A nanobody against Vibrio NifZ

Our target is the nitrogen fixation protein NifZ from Vibrio, possibly just one domain of it. Its sequence is: MEHIVKLSKAFLIENIPDGRFRSFDGNVPEVGDVIALDQGFTFDDGKPGCLVYALGLNGQYRYEALVYETEIGDELGVK

The site is built mostly from strands, covering residues 21–23, 38–43 and 51–53 and a stretch from Glu64 to Tyr68. Loops add Gly19, Arg20, Phe24, Asp44 and Asp45.

The binder is a 126-residue nanobody, numbered straight along the chain rather than by an antibody scheme. It starts as: QVQLQESGGGLVQAGGSLRLSCAASGNTFNIISVGWYRQAPGKERELVASITGRLRPDYADSVKGRFTISRDNAKNTVYLQMNSLKPEDTAVYYCAASTTASPSSFIFYERDVNYWGQGTQVTVSS

Modelled complex:
């Protein structure tokens, strides 16, 4: 928990369904993607989530997503 | 413990413009979505515009191209620029904020609203 707070990035370890992401230029979330953490929130089912985004090599947004904390791992892919 | 205060409403002729402001105070750190709802007499309250996270804003079809939502994070303020106003835009406009999101969409649902402003009247005369 505290180690995750110190890191600005994480990995997707689960598929993100349609409706929980917005794509730029056709990019979609995939397991193994490196993502940046923006801010935490609570989904309306009471479970913790995080707003995340993925950047391309030039810093352009690839997508933004709402993910459950259980759908991401820390920087090394460890949940 | 978030308080939302709207301002900028009033009476305007059709074709005119108004800019609404919503100042947020208190513990605003966990707000993920902000937006504007409106309610005309005898109608259900409807979402007009919203911002969730850093994504592009969403707009109701009836206001696309005429209204622009923006936020100034330094001032904890959300704005609604309303251009080309029509009599059917007459309503009480409410600022809304949420710390929750739907698991199925980026839509800022009314049921997810945690904080409401008191509302500001916009009246568009023909």
């Amino acid at each position: 928990m505290e180690h995750i707070v110190k890191l600005s990035k994480a990995f997707l370890i689960e598929n993100i369904p349609d409706g929980r992401f917005r794509s730029f230029d056709g990019n979609v979330p995939e397991v193994g993607d490196v993502i940046a953490l923006d801010q935490g929130f609570t989904f309306d089912d009471g479970k913790p989530g995080c707003l995340v985004y993925a950047l391309g090599l030039n810093g352009q947004y690839r997508y933004e997503a709402l993910v459950y904390e259980t759908e991401i791992g820390d920087e090394l892919g460890v949940k | 413990q978030v308080q939302l205060q709207e301002s900028g409403g009033g009476l305007v002729q059709a074709g005119g413009s108004l800019r609404l402001s919503c100042a947020a105070s208190g513990n605003t750190f966990n707000i993920i979505s902000v937006g504007w709802y409106r309610q005309a007499p005898g109608k259900e309250r409807e979402l007009v515009a919203s911002i969730t996270g850093r994504l592009r804003p969403d707009y109701a079809d009836s206001v696309k191209g005429r209204f622009t939502i923006s936020r100034d994070n330094a001032k904890n303020t959300v704005y609604l620029q309303m251009n080309s106003l029509k009599p059917e835009d007459t309503a009480v406009y409410y600022c809304a904020a949420s710390t929750t999101a739907s698991p199925s969409s980026f839509i800022f649902y009314e049921r997810d609203v945690n904080y409401w402003g008191q509302g500001t009247q916009v009246t568009v005369s023909s």

Every structure here, and every gain, loss or tie, is a computational estimate rather than a measurement. We compare each mutant with the best design so far, which we call the template. The starting nanobody has no reliably predicted position on NifZ, so we cannot say what its residues touch.

We begin with T52A in CDR2, plus S104N and F106Y in CDR3. Against the template, predicted binding is weaker. Two hydroxyl changes and a new amide leave the nanobody without a settled position, so there are no contacts to explain the drop.

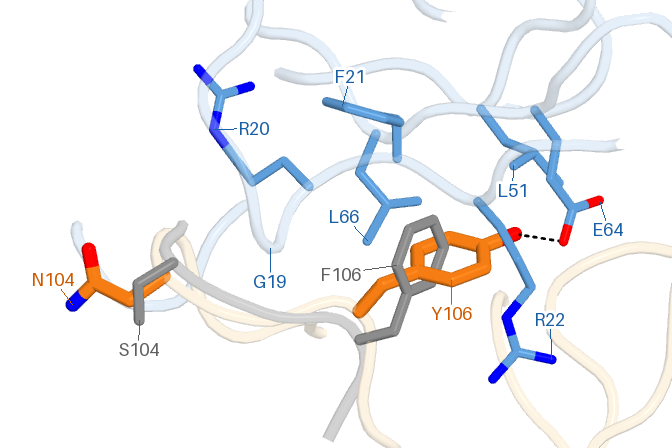
Swaps F106Y and S104N with target Arg20, Phe21, Arg22 and Leu66; in all close-ups the old side chain is gray, the new one orange and the target's residues blue. These views use one predicted model apiece and draw its polar contacts as dashes; the text goes by what most predictions agree on, which may be fewer bonds.

Next, D58Y in CDR2 joins P103L and R111F in CDR3, replacing two charges and a proline with greasier side chains. The prediction is for weakened binding relative to the template. The added hydrophobic surface yields no dependable binding mode.

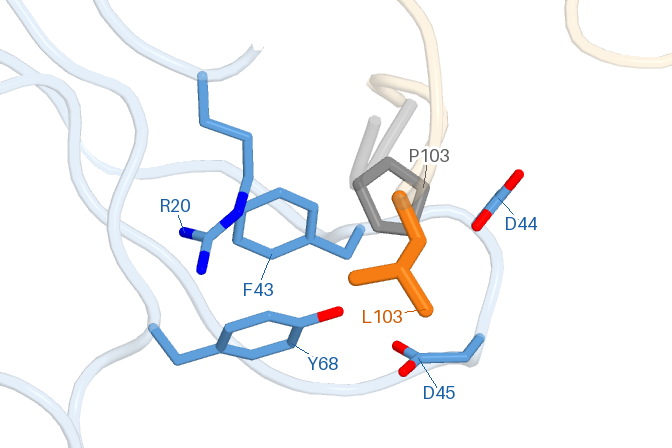
Swap P103L with target Arg20, Phe43, Asp44 and Tyr68.

Now take I32M in CDR1 and L55H in CDR2, both replacing branched hydrocarbon side chains. This mutant's computed affinity probably sinks below the template's. Methionine is more flexible and histidine more polar, but with the placement unresolved we cannot tell which matters.

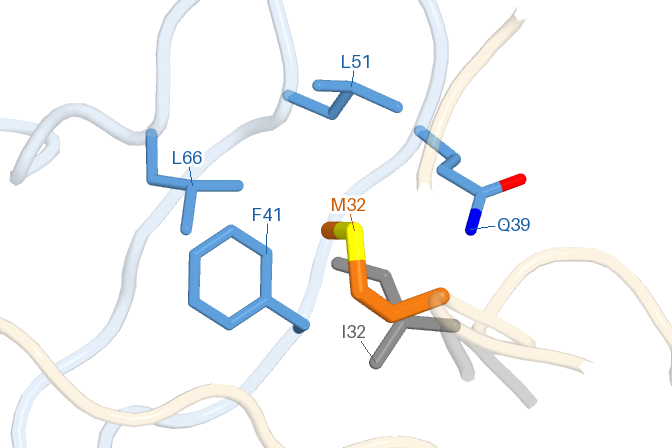
Swap I32M with target Gln39, Phe41, Leu51 and Leu66.

R54L removes a positive charge from CDR2, while I107T puts a small polar residue in CDR3. Given these swaps, the binder is predicted to bind about as well as before. We do get a defined complex, however. Leu54 rests against the target's His3, Asp38, Leu51, Tyr53 and Tyr61, and its backbone hydrogen-bonds to target Glu64. Thr107 makes no lasting contact. The patch seems able to accommodate a hydrophobic residue, but without a net gain the template stays.

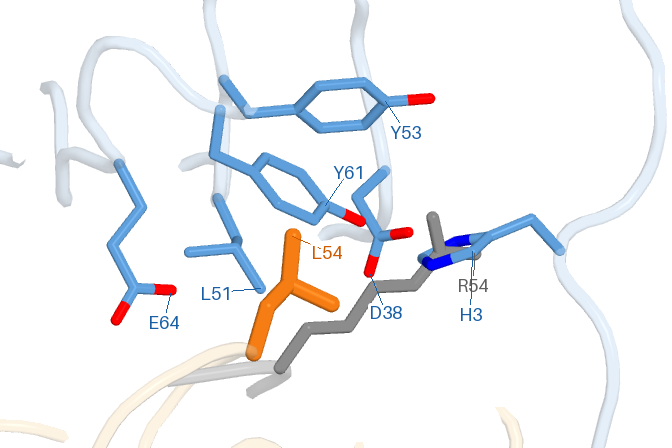
Swap R54L with target His3, Asp38, Leu51, Tyr53, Tyr61 and Glu64.

T52Y brings an aromatic ring into CDR2, and P103V and F106I put branched side chains in CDR3. Set against the template, the modelled affinity comes out behind. The complex is too uncertain to suggest why.

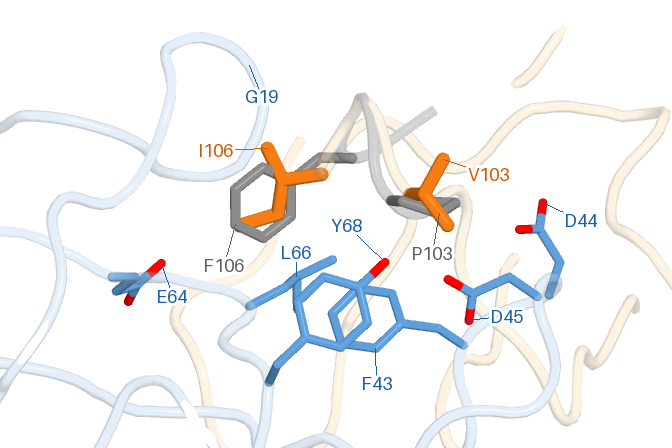
Swaps F106I and P103V with target Gly19, Phe43, Leu66 and Tyr68.

The following mutant combines G53R in CDR2 with F106Y and D112F in CDR3, adding bulk and positive net charge. With these introduced, binding is expected to weaken. Losing glycine might restrict the loop, but there is no trustworthy structure to check that against.

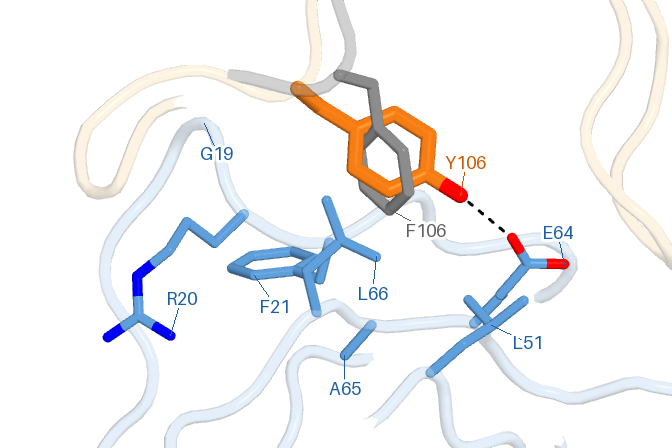
Swap F106Y with target Gly19, Phe21, Glu64 and Leu66.

S104N, S105K and F106L rewrite three neighbors in CDR3, enlarging two serines and removing a ring. Compared with the template, computed binding is weaker. Again no clear orientation emerges, and the loss goes unexplained.

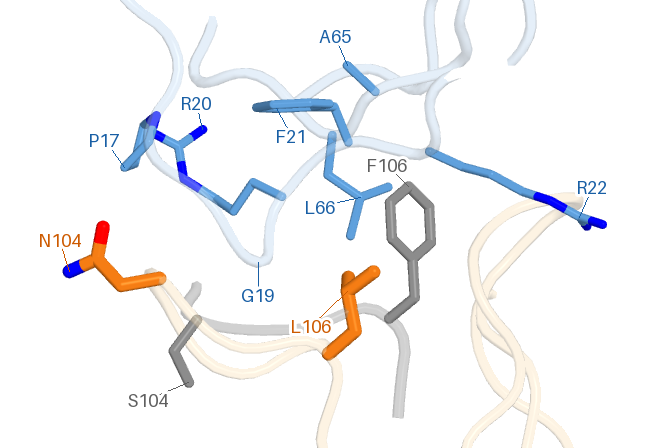
Swaps F106L and S104N with target Gly19, Arg20, Phe21 and Arg22.

D58E lengthens an acid in CDR2, while A101V and P103K add a branch and a positive charge to CDR3. The predicted verdict is weakened binding. A lysine might seem a natural partner for the site's aspartates, but no reliable complex shows such a pairing.

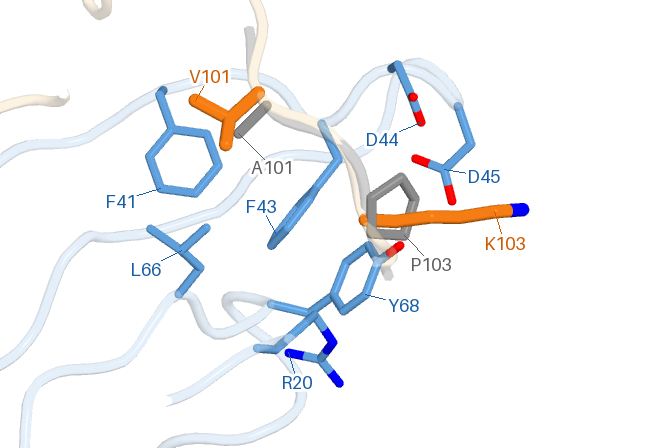
Swaps P103K and A101V with target Phe41, Phe43, Asp44 and Asp45.

L55R puts a positive charge in CDR2, and S102D a negative one in CDR3, alongside F106L. The modelled affinity probably falls below the template's. The new residues have no identifiable partners, so we cannot single out a cause.

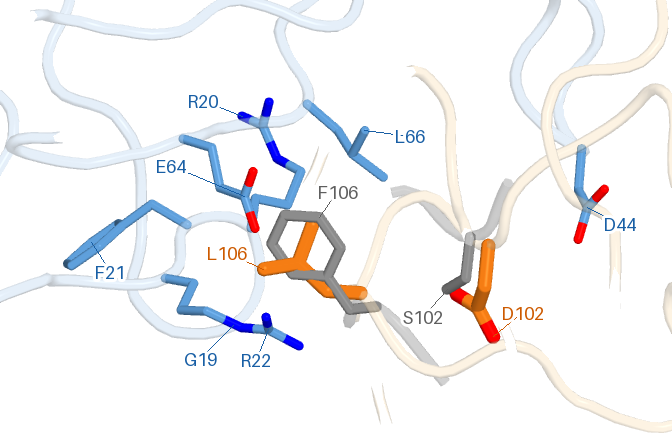
Swaps F106L and S102D with target Arg20, Phe21, Arg22 and Asp44.

I32Q makes CDR1 more polar, while A101S and P103Y give CDR3 two hydroxyl groups. With these, the binder will likely bind worse, according to the prediction. Its position remains unsettled, and the starting sequence is still our template.

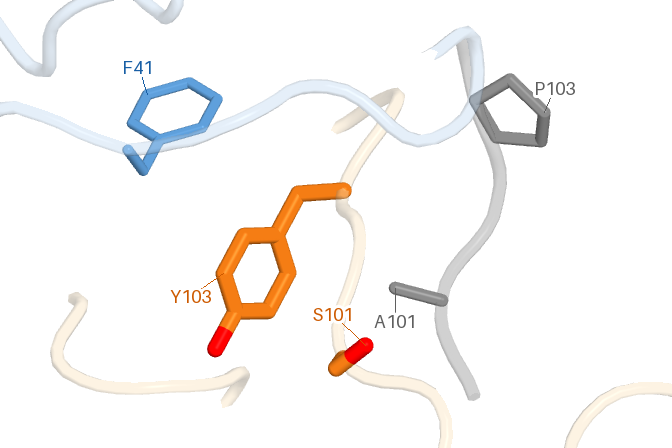
Swaps P103Y and A101S with target Phe41, the old binder laid onto the new pose.

Now R54K and L55F alter adjacent CDR2 residues, and D112N neutralizes an acid in CDR3. Set against the template, the predicted affinity comes out ahead, and we have a defined interface. Phe55 lies on the target's Leu51, Val52, Glu64, Ala65 and Leu66. Lys54 leans on target Asp38 and hydrogen-bonds to it through its own backbone, while Asn112 hydrogen-bonds to target Asp44.

A broad ring plausibly suits this largely hydrophobic strand surface, and an amide can donate a hydrogen bond to Asp44 where an aspartate would be repelled. We cannot divide the credit, and all three swaps enter the template.

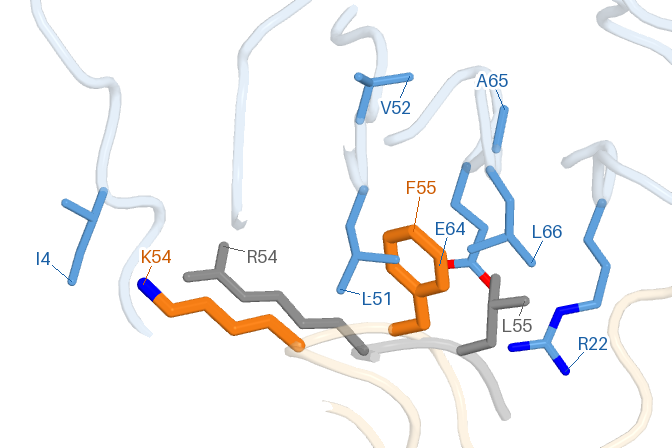
Swaps L55F and R54K with target Leu51, Val52, Glu64, Ala65 and Leu66.

On this template we try T52V and F106M. The binder's Thr52 touches target Leu51. Its Phe106 covers the target's Arg20, Phe21, Arg22, Glu64, Ala65 and Leu66, with a backbone-to-backbone hydrogen bond to Gly19. With both swaps, binding is expected to stay about the same.

The new valine still meets Leu51, and methionine keeps the phenylalanine's contacts except Ala65, which suggests that a flexible hydrophobic chain can stand in for the ring. Elsewhere, the backbone of Lys54 gains a hydrogen bond to target Tyr61, but Ala101 loses its backbone bond to target Thr42, and Arg111 its salt bridge to target Asp44. These changes may offset one another. Neither swap is kept.

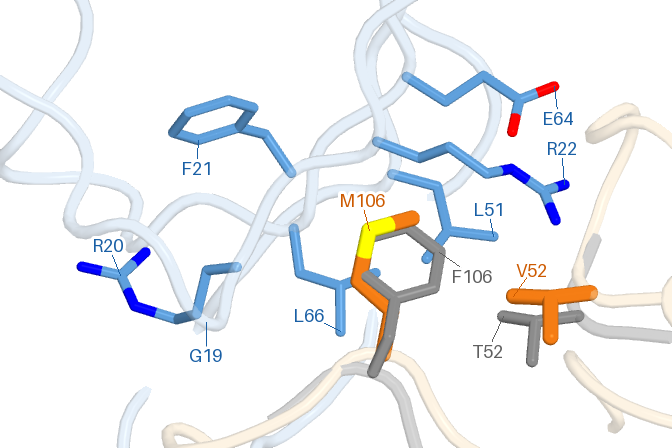
Swaps F106M and T52V with target Arg20, Phe21, Arg22, Leu51 and Leu66.

Next come G53I, T100Y and P103I. The binder's Gly53 grazes target Asp38, Gln39 and Leu51, and Thr100 rests on target Asp44. Pro103 sits against target Phe43 and Tyr68, its backbone hydrogen-bonded to target Arg20. Against the template, predicted binding is far weaker, and the defined complex is lost. All three replacements are bulkier, so crowding is a reasonable guess, perhaps where glycine lay close to the target, though no swap is tested alone.

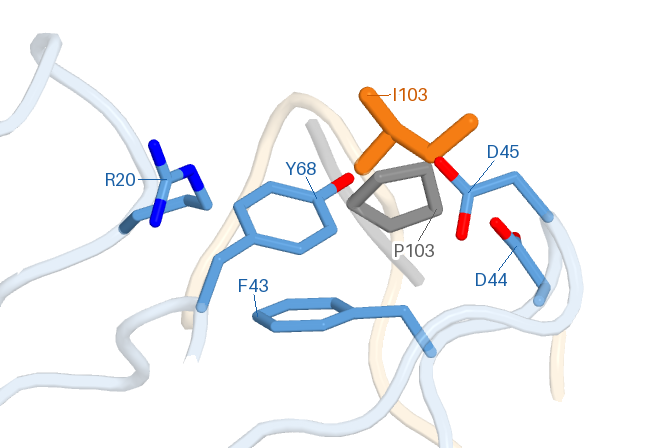
Swap P103I with target Arg20, Phe43, Asp44 and Tyr68.

T100R and P103S revisit two of those positions: the threonine on target Asp44 and the proline by target Arg20, Phe43 and Tyr68. Here the prediction is improved binding. Arg100 only brushes the target's Thr42, Phe43 and Asp44, while Ser103 hydrogen-bonds to Asp44 through its backbone. Proline has no backbone NH to donate, so serine may supply just what this acid needs. Arginine could also help through its charge, though it forms no salt bridge. Both swaps are carried forward.

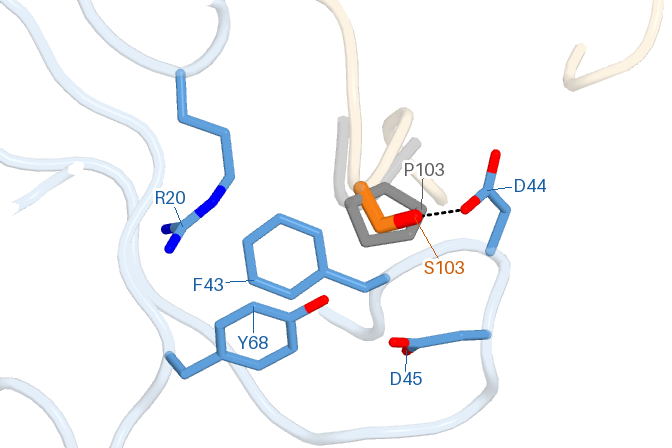
Swap P103S with target Arg20, Phe43, Asp44 and Asp45.

K54R and S103P restore two starting residues. In the template, Lys54 contacts target Asp38 and Tyr53, with a backbone hydrogen bond to Asp38, and Ser103 has its bond to target Asp44. The mutant's computed affinity probably drops below the template's.

Arg54 keeps the Asp38 contacts and adds a salt bridge there, but loses target Tyr53. Pro103 returns to target Arg20 and touches Phe43 and Asp45, giving up the Asp44 bond. This fits the idea that a backbone donor at 103 is useful, although position 54 changes too. A new salt bridge does not guarantee a better design, and the template stands.

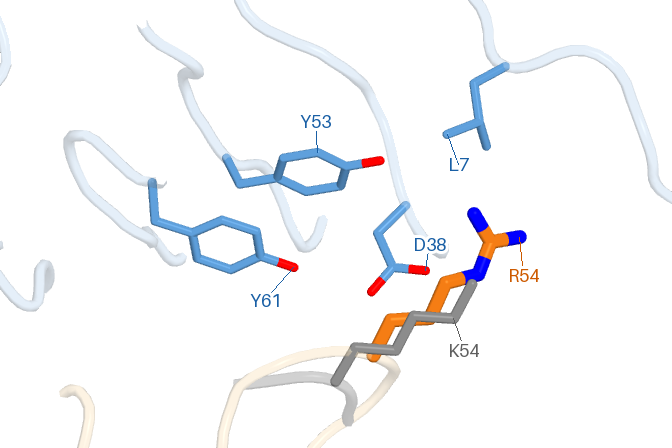
Swap K54R with target Leu7, Asp38, Tyr53 and Tyr61.

Now consider S33T in CDR1, T52I in CDR2 and S104D in CDR3. Ser33 has no persistent target contact, Thr52 touches target Leu51, and Ser104 skims target Gly19. Given these swaps, the binder is predicted to bind better.

Ile52 reaches both Leu51 and Leu66 on the target, while Thr33 and Asp104 engage no more than their predecessors. Isoleucine may fill space that threonine and valine leave open, though its effect is not isolated. The interface also shifts: Arg56 gains a hydrogen bond to the backbone of target Arg22, Phe106 settles on target Gly19, and Asn112 on target Asp44. In exchange, Ile31 loses a backbone bond to target Gln39, Lys54 stops packing on target Asp38, and Phe106 leaves target Glu64. All three swaps are kept.

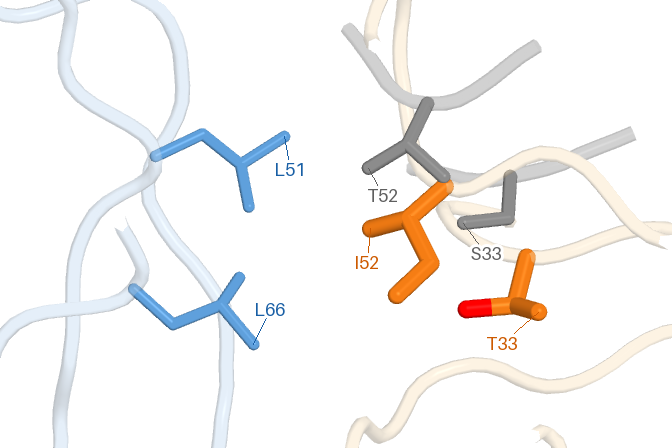
Swaps T52I and S33T with target Leu51 and Leu66.

That mutant is the best design overall, with a confidently modelled interface and predicted binding far better than the start. It carries S33T, T52I, R54K, L55F, T100R, P103S, S104D and D112N, and reads: QVQLQESGGGLVQAGGSLRLSCAASGNTFNIITVGWYRQAPGKERELVASIIGKFRPDYADSVKGRFTISRDNAKNTVYLQMNSLKPEDTAVYYCAASTRASSDSFIFYERNVNYWGQGTQVTVSS

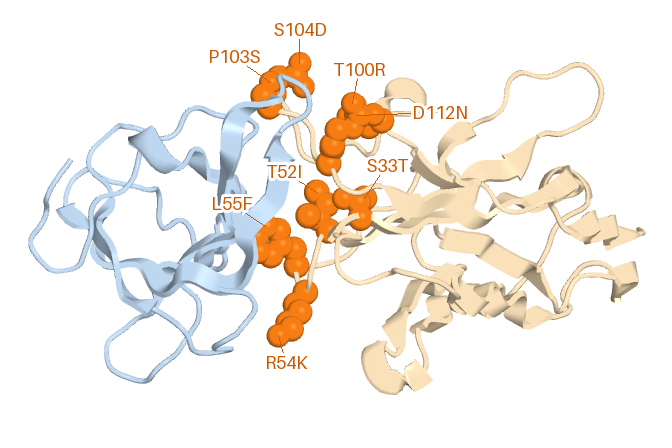
The whole final complex, with the target pale blue, the binder pale orange and side chains that differ from the start as orange spheres.

So what does NifZ want? The predictions favor hydrophobic cover for its Leu51 and Leu66, supplied by the binder's Ile52 and Phe55. They favor a large hydrophobic residue at binder position 106, phenylalanine or perhaps methionine, over target residues 19–22 and Leu66. The binder's Ile32 and Ala101 cover target Phe41.

Around target Asp44, they favor hydrogen-bond donors and positive charge: Ser103, Asn112, Arg111 and the backbone of Ala101. Elsewhere, the binder's Arg56 pairs with target Glu64, and its Asp58 with target Arg22, whose charge also lies close to Arg56. The backbone of binder Ser105 bonds to target Gly19.

As for what to avoid, the predictions lean against proline or bulky side chains at binder position 103, bulk at 53, histidine or arginine at 55, and an acid at 112. Those warnings all come from combined swaps, many without a reliable structure, so they are leads to test.